Mutating a minibinder against Protein slowmo

The target is Protein slowmo from Aphidomorpha, possibly a single domain of it.

Target sequence: MKIWTVQHTFNYPWETVVQAAWNKYPNPMNTAVLGIDVIDRQVINGELHSHRLVTTRWTLPNWACALMGPISTFYASEYSKVNRDRRQLKLDSQNLSLGPFVIVREKLTYKPHPDDPQKTLLKQTAYVTVEGLPCSGYIENILTSKISGNAAKGRQAIEWVIEKLQHKQSL

Starting binder sequence: DKIKKFIKHKKYLKELEKVKKEYPHLEDQKEDIENLKMFLSGNYTDDELNFKQSPEKKKIKKLIKLLIQ

Predicted starting complex, target first:
């Protein structure tokens, strides 16, 4: 198992960042996301709970295609909770494709920055486990590197959306 | 046993792909964003935000549970 963690501070208030996070696709930083489908949403004890199926296009390296076959479509399950009173967004996602041998779980938390309520703190943790396959540590390292790159693109996408929304408001 | 787990997993993933292709009226991202805005405004009823169940959506949720270990 490999564990990867990042913290990031957005220079925008929590509600602005949360709305941008919902609106980050499509974006020019990550064109692999093909669709996001809401499969459940309920308000439970004043929290907005949502369950999404995320579909992405993946191109595997030639050596992986030879072992796994060509994989063009990747599915993941994403669960989100929004608590307005606590100003907290939590995301919990797991891959559906590549199981049962490859498990990638991600947990994200967005809350107001403790030092400045006009800023937002993101904590993001990914858990990468590869079992029952040869070269599991090598595969875990490759996946961890890809997750880090995609996380950076996700943060860039959020900032890009906010800049677009603020530009639109000032016009 | 590993092979049996792999075959079951591939079967469930194929079923998920099939149900997703057959269910044409999933909520798009634009609707998802508007529902978030409504929730954050505080001006909503649970009925306005709660997802209406359907056999296809129940099946997708069940398949996801079987795919997650």
């Amino acid at each position: 198992m490999k564990i990867w963690t990042v913290q990031h501070t957005f220079n925008y208030p929590w509600e602005t960042v949360v709305q941008a996070a919902w609106n980050k696709y499509p974006n020019p930083m990550n064109t692999a996301v093909l669709g996001i489908d809401v499969i459940d949403r309920q308000v439970i004890n004043g929290e907005l709970h949502s369950h999404r199926l995320v579909t992405t296009r993946w191109t595997l390296p030639n050596w992986a295609c030879a072992l796994m076959g060509p994989i063009s479509t990747f599915y993941a399950s994403e669960y989100s909770k929004v608590n307005r009173d606590r100003r907290q967004l939590k995301l919990d996602s797991q891959n559906l494709s590549l199981g049962p041998f490859v498990i990638v779980r991600e947990k994200l938390t967005y809350k107001p920055h403790p030092d400045d309520p006009q800023k937002t703190l993101l904590k993001q943790t990914a858990y990468v486990t590869v079992e029952g396959l040869p070269c599991s540590g090598y595969i875990e390292n490759i996946l961890t590197s890809k997750i880090s790159g995609n996380a950076a693109k996700g943060r860039q996408a959020i900032e890009w959306v906010i800049e677009k929304l603020q530009h639109k408001q000032s016009l | 046993d590993k092979i049996k787990k792999f075959i079951k997993h591939k079967k469930y993933l194929k079923e998920l792909e099939k149900v997703k292709k057959e269910y044409p009226h999933l909520e798009d991202q634009k609707e998802d964003i508007e529902n978030l805005k409504m929730f954050l405004s505080g001006n909503y009823t649970d009925d306005e935000l709660n997802f209406k169940q359907s056999p296809e959506k129940k099946k997708i949720k069940k398949l996801i549970k079987l795919l997650i270990q």

All structures and binding effects described here are predicted by computation, and none is measured.

What do N35E and I64W do to the starting binder? Its Asn35, in helix 2, rests against target Arg41, and its Ile64, in helix 3, against target His51 and Leu96.

Result: Predicted affinity decreases, so the starting binder remains the working design. Glu35 forms a salt bridge with Arg41, and Trp64 adds a hydrogen bond to target Ser77. Two backbone hydrogen bonds disappear elsewhere, perhaps because the bulky tryptophan shifts the fit.

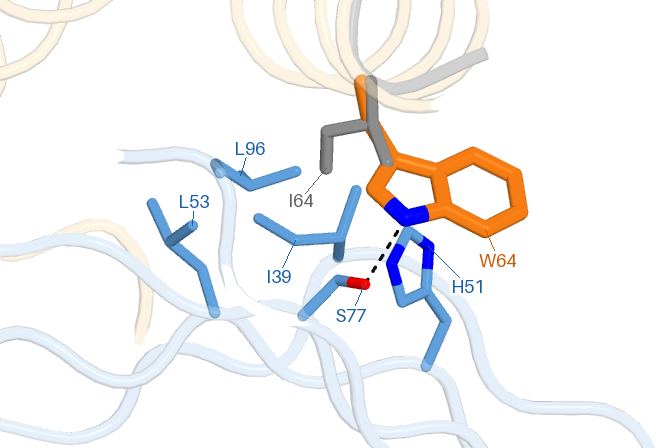
I64W with target Ile39, His51, Leu53, Ser77 and Leu96; old side chains are gray, new ones orange and target residues blue. Only one of the repeated predictions is pictured each time, with dashes for its possible hydrogen bonds; the text goes by what most predictions agree on, which may be fewer bonds.

How do the loop mutations G42F and L49F fare? Binder Gly42 grazes target Arg84, while Leu49 touches target Val43 and hydrogen-bonds to target Arg41 through its backbone.

Result: The pair is predicted to be highly deleterious and is dropped. No reliable binding arrangement emerges, so contacts cannot explain it. Replacing a flexible glycine or adding two rings may distort the loop.

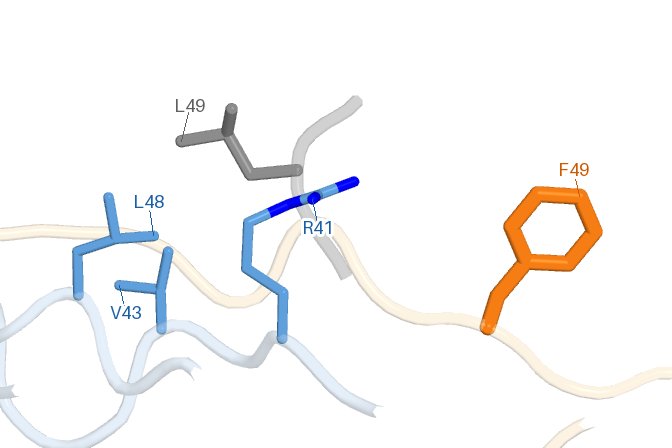
L49F overlaid on the earlier design's pose, with target Arg41, Val43 and Leu48.

What happens with I33A and F51E? Binder Ile33, in helix 2, touches target Trp22 and Asn23. Loop residue Phe51 lies along the target strand from Val38 to Arg41, sharing a backbone hydrogen bond with Arg41.

Result: The modelled interaction gets weaker, and neither mutation is kept. Ala33 only brushes its neighbors, and Glu51 makes no lasting target contact. A negative charge probably suits this partly hydrophobic stretch poorly, especially near target Asp40.

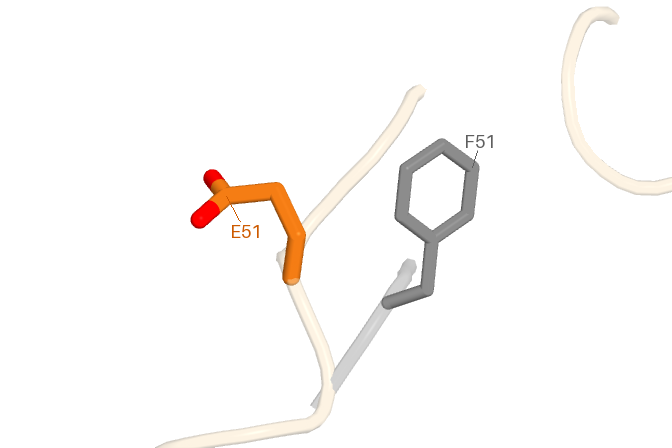
F51E, with the old binder overlaid on the new pose and no target residue near enough to draw.

What about F39Y with F51L? Binder Phe39, in helix 2, sits against target Gly46, Glu47, Leu48 and Val82, and Phe51 lines the strand just described.

Result: Predicted affinity increases, and this mutant becomes the working design. Tyr39 keeps the ring's contacts and hydrogen-bonds to the backbone of target Gly46, Val82 and Arg84. Leu51 covers less of the strand but keeps the Arg41 bond and adds a backbone bond to target Gln42. The new hydrogen bonds plausibly help, though neither mutation can be credited alone.

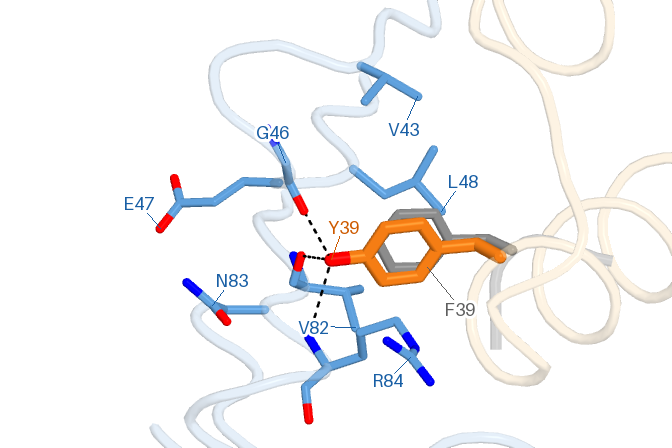
F39Y with target Val43, Gly46, Glu47, Leu48, Val82, Asn83 and Arg84.

How does I33A behave alongside K20L? Binder Lys20, in helix 1, touches target Leu53 and forms a salt bridge with target Asp37; Ile33 touches target Trp22 and Asn23.

Result: The modelled interaction gets stronger, and both mutations join the working design. Leu20 gives up the salt bridge but stays on Leu53, a natural hydrophobic partner, and Ala33 touches Trp22. Binder Leu13 and Glu17 gain contacts with target Tyr75, so helix 1 may sit better. Since I33A appears here too, F51E looks the likelier cause of the earlier loss.

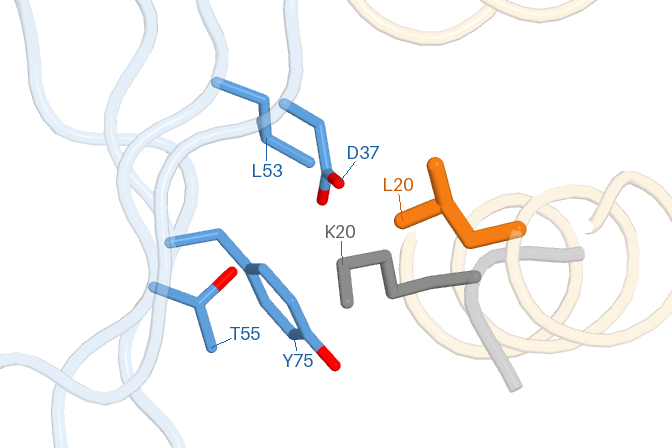
K20L with target Asp37, Leu53, Thr55 and Tyr75.

Do K5M and F6Q matter? Early in helix 1, binder Lys5 touches target Pro100 and Phe6 touches target Phe101.

Result: They are predicted to be neutral and are not adopted. Met5 and Gln6 keep the same partners, suggesting that these contacts need no particular chemistry.

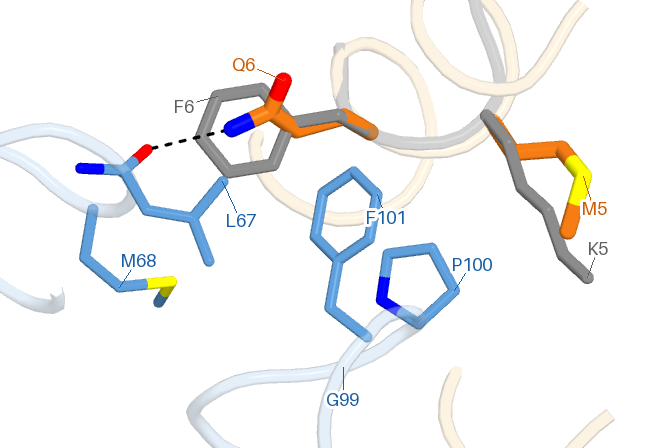
F6Q and K5M with target Leu67, Met68, Gly99, Pro100 and Phe101.

What follows from L16W and I64F? Binder Leu16, in helix 1, just reaches target Leu96, and Ile64 rests on target His51 and Leu96.

Result: Predicted affinity decreases sharply, and the mutant is discarded. Trp16 contacts target Leu53 and Leu96, while Phe64 trades His51 for target Ser77. Binder Lys61 and Ile68 each lose a contact, so two rings crowding one patch may displace helix 3.

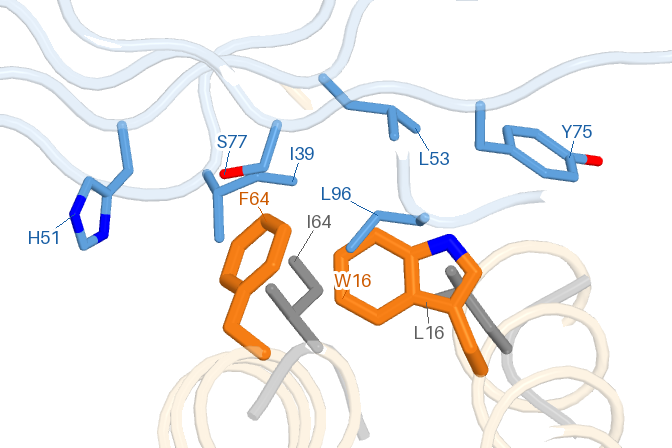
I64F and L16W with target Ile39, His51, Leu53, Tyr75, Ser77 and Leu96.

What is the effect of L51W and I64W? Binder Leu51 lies on target Asp40 and Arg41, with backbone bonds to Arg41 and Gln42; Ile64 touches target His51 and Leu96.

Result: This pair is predicted to be very harmful and is set aside. Trp51 covers more of the strand but loses the Gln42 bond. Trp64 leaves its partners for target Ile39, Arg52, Leu53 and Ser77. Every mutant with a ring at 64 fares worse, suggesting limited room, although each carries a second mutation.

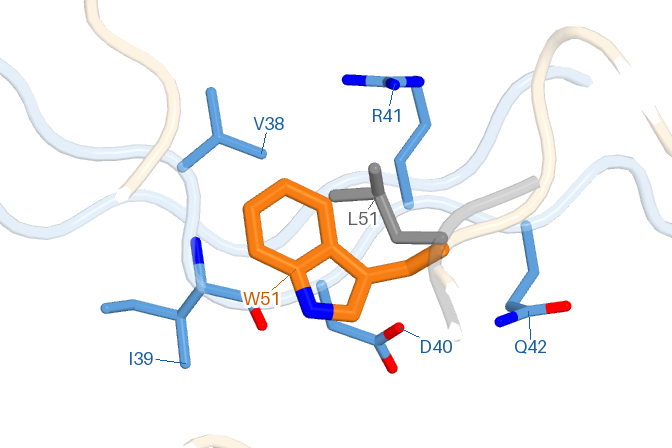
L51W with target Val38, Ile39, Asp40, Arg41 and Gln42.

How do Q29P and K57Q compare with the working design? Binder Gln29, in helix 2, touches target Trp22, Asn23, Tyr25 and Ile36 and hydrogen-bonds to the Tyr25 backbone. Lys57, in helix 3, skims target Ile39.

Result: Predicted affinity hardly moves, so neither is kept. Pro29 has no persistent contact, while Gln57 touches Ile39 and bonds to the backbone of target Val38. Gains may offset losses, or Gln29 may contribute little.

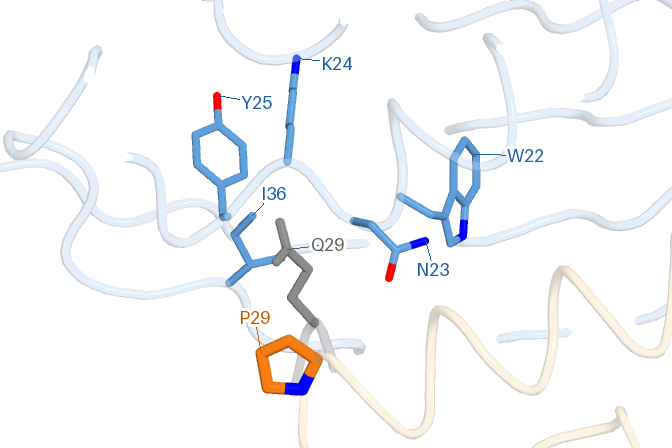
Q29P with target Trp22, Asn23, Lys24, Tyr25 and Ile36.

What if L51W is paired with K61H? Binder Leu51 holds the target strand at Asp40 to Gln42. Lys61, in helix 3, touches target Ile39 and forms a salt bridge with Asp40.

Result: The combination is predicted to be deleterious and is not retained. Trp51 reproduces leucine's contacts, and His61 stays in place without the salt bridge. Histidine is mostly uncharged, so lost charge pairing is a likely cause, though tryptophan may contribute.

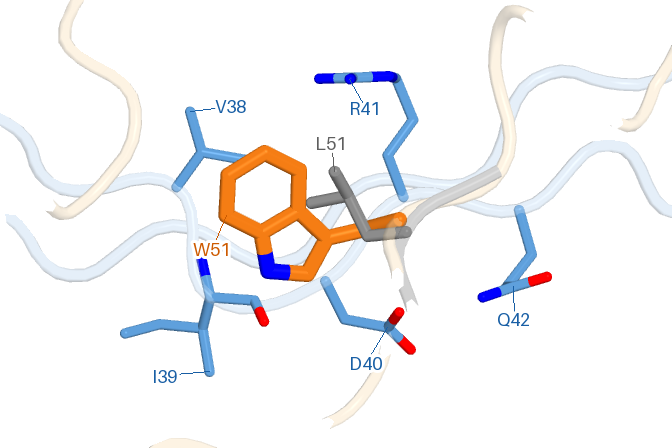
L51W beside the target strand residues Val38, Ile39, Asp40, Arg41 and Gln42.

Do F6E and I68L make a difference? Binder Phe6 touches target Phe101, and Ile68, in helix 3, touches target Gln94 and Leu96.

Result: They are predicted to be harmless, but the working design stays as it is. Glu6 and Leu68 keep the same partners. Leucine's similar size and hydrophobicity probably let it stand in for isoleucine.

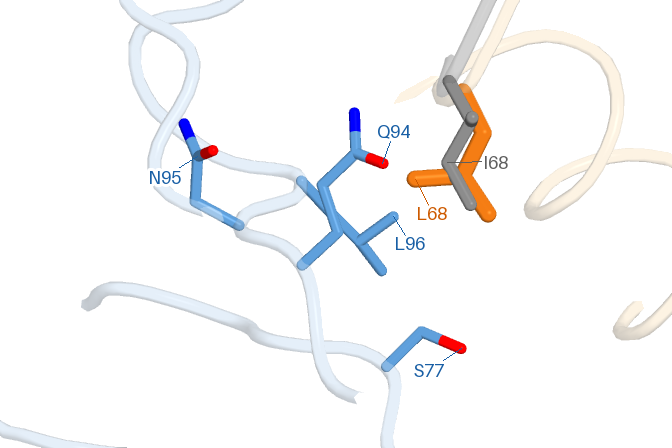
I68L with target Ser77, Gln94, Asn95 and Leu96.

What do D32I and I60M bring? Binder Asp32, in helix 2, touches target Val38, hydrogen-bonds to target Trp22 and forms salt bridges with target Arg41 and Arg52. Ile60, in helix 3, rests on target Ile39.

Result: The modelled interaction gets weaker, and both are dropped. Met60 still touches Ile39. Ile32 stays against Trp22 and Val38 but cannot pair with the arginines, which probably explains the decline.

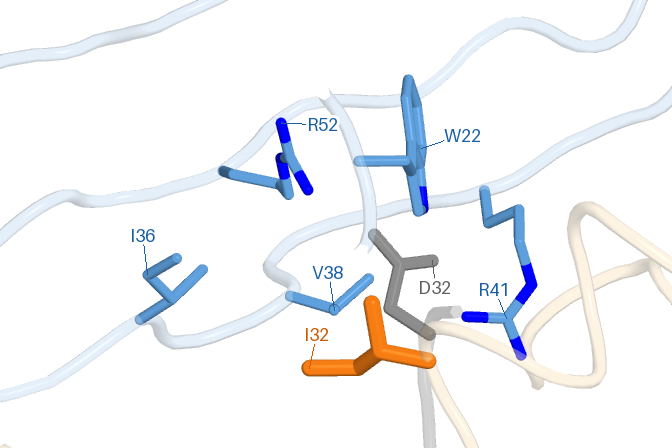
D32I with target Trp22, Ile36, Val38, Arg41 and Arg52.

How does the binder respond to F6W and Q29S? Its Phe6 touches target Phe101, and its Gln29 spans target Trp22, Asn23, Tyr25 and Ile36.

Result: The modelled interaction is about as strong as before, and neither mutation is carried forward. Trp6 also reaches target Leu67, while Ser29 retains only Ile36. Together with the proline mutant, this suggests that Gln29 is replaceable.

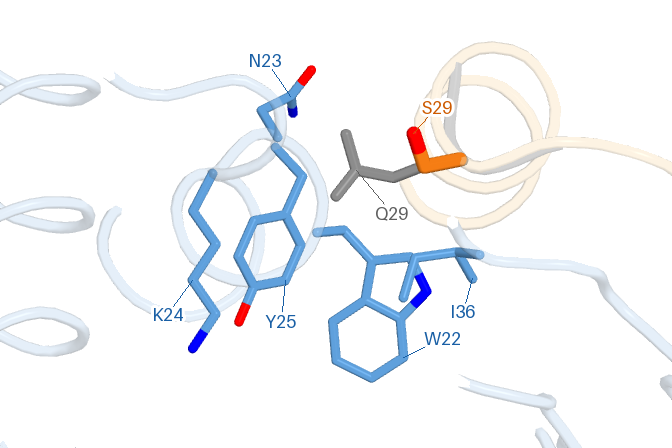
Q29S with target Trp22, Asn23, Lys24, Tyr25 and Ile36.

What comes of K5Q and D46E? Binder Lys5 touches target Pro100, and loop residue Asp46 touches target Val43.

Result: The pair is predicted to be neutral and is left out. Both contacts persist, likely because neither depends on charge pairing.

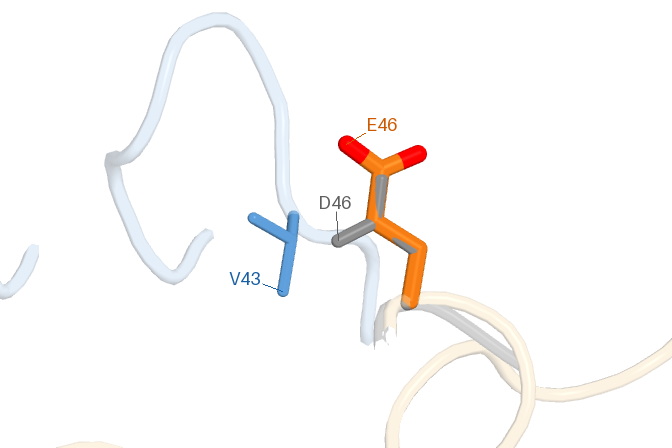
D46E with target Val43.

How do F6K and Y44D fare? Binder Phe6 touches target Phe101, and loop residue Tyr44 lies on target Val43.

Result: Predicted affinity decreases greatly, so the working design stands. Lys6 still touches Phe101, but Asp44 leaves Val43 for a salt bridge with target Arg84, and binder Asn50 loses its hydrogen bond to target Gln42. Position 6 tolerates three other replacements, making the lost ring at 44 the stronger suspect.

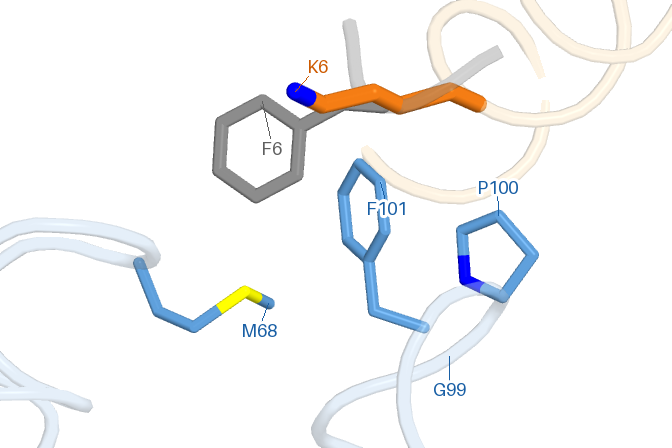
F6K with target Met68, Gly99, Pro100 and Phe101.

What happens with L36Q and Y44F? Binder Leu36, in helix 2, touches target Val18, Trp22 and Val82, and Tyr44 touches target Val43.

Result: Predicted affinity is essentially unchanged, and neither is adopted. Gln36 keeps Trp22 and exchanges the valines for target Leu48. Phe44 stays on Val43, suggesting that the ring matters more than the hydroxyl.

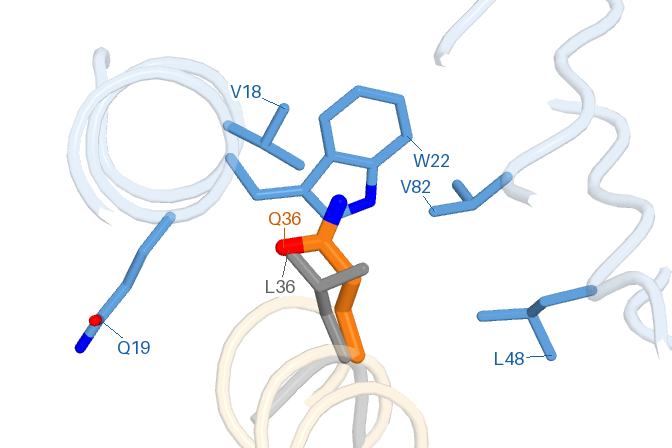
L36Q with target Val18, Gln19, Trp22, Leu48 and Val82.

The best design overall carries K20L, I33A, F39Y and F51L. It is predicted to bind better than the starting binder, with a confidently modelled interface.

Final binder sequence: DKIKKFIKHKKYLKELEKVLKEYPHLEDQKEDAENLKMYLSGNYTDDELNLKQSPEKKKIKKLIKLLIQ

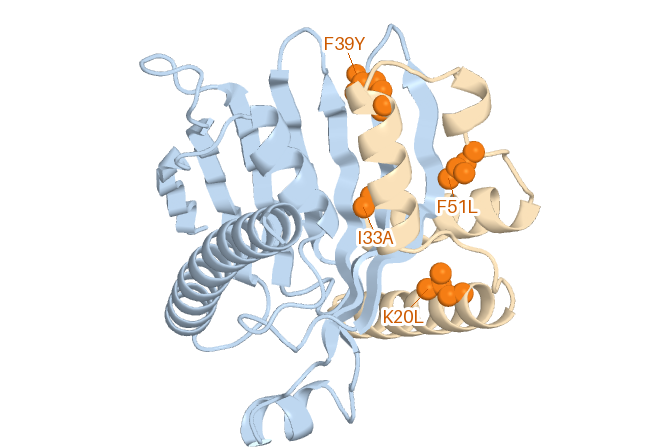
The final complex, with the target pale blue, the binder pale orange and side chains that differ from the start as orange spheres.

What does this target want from a binder? With the caution that all mutations come in pairs, the predictions favor tyrosine at binder position 39, bonding to the backbone of target Gly46, Val82 and Arg84. They favor a loop that follows the target strand from Asp40 to Val43, with leucines at 49 and 51 and a ring at 44. Charges appear useful at binder Asp32, facing target Arg41 and Arg52, and at binder Lys61, facing target Asp40. Modest hydrophobic side chains suit binder position 20 against target Leu53, and 64 and 68 against target Leu96, while alanine suffices at 33.

Binder positions 5, 29, 36 and 46 appear tolerant, as does 6 apart from the doubt over lysine. The predictions argue against rings at 64, tryptophan at 16 or 51, phenylalanines at 42 and 49 together, and acidic residues at 44 or 51. Extra contacts from a larger side chain do not by themselves raise predicted affinity.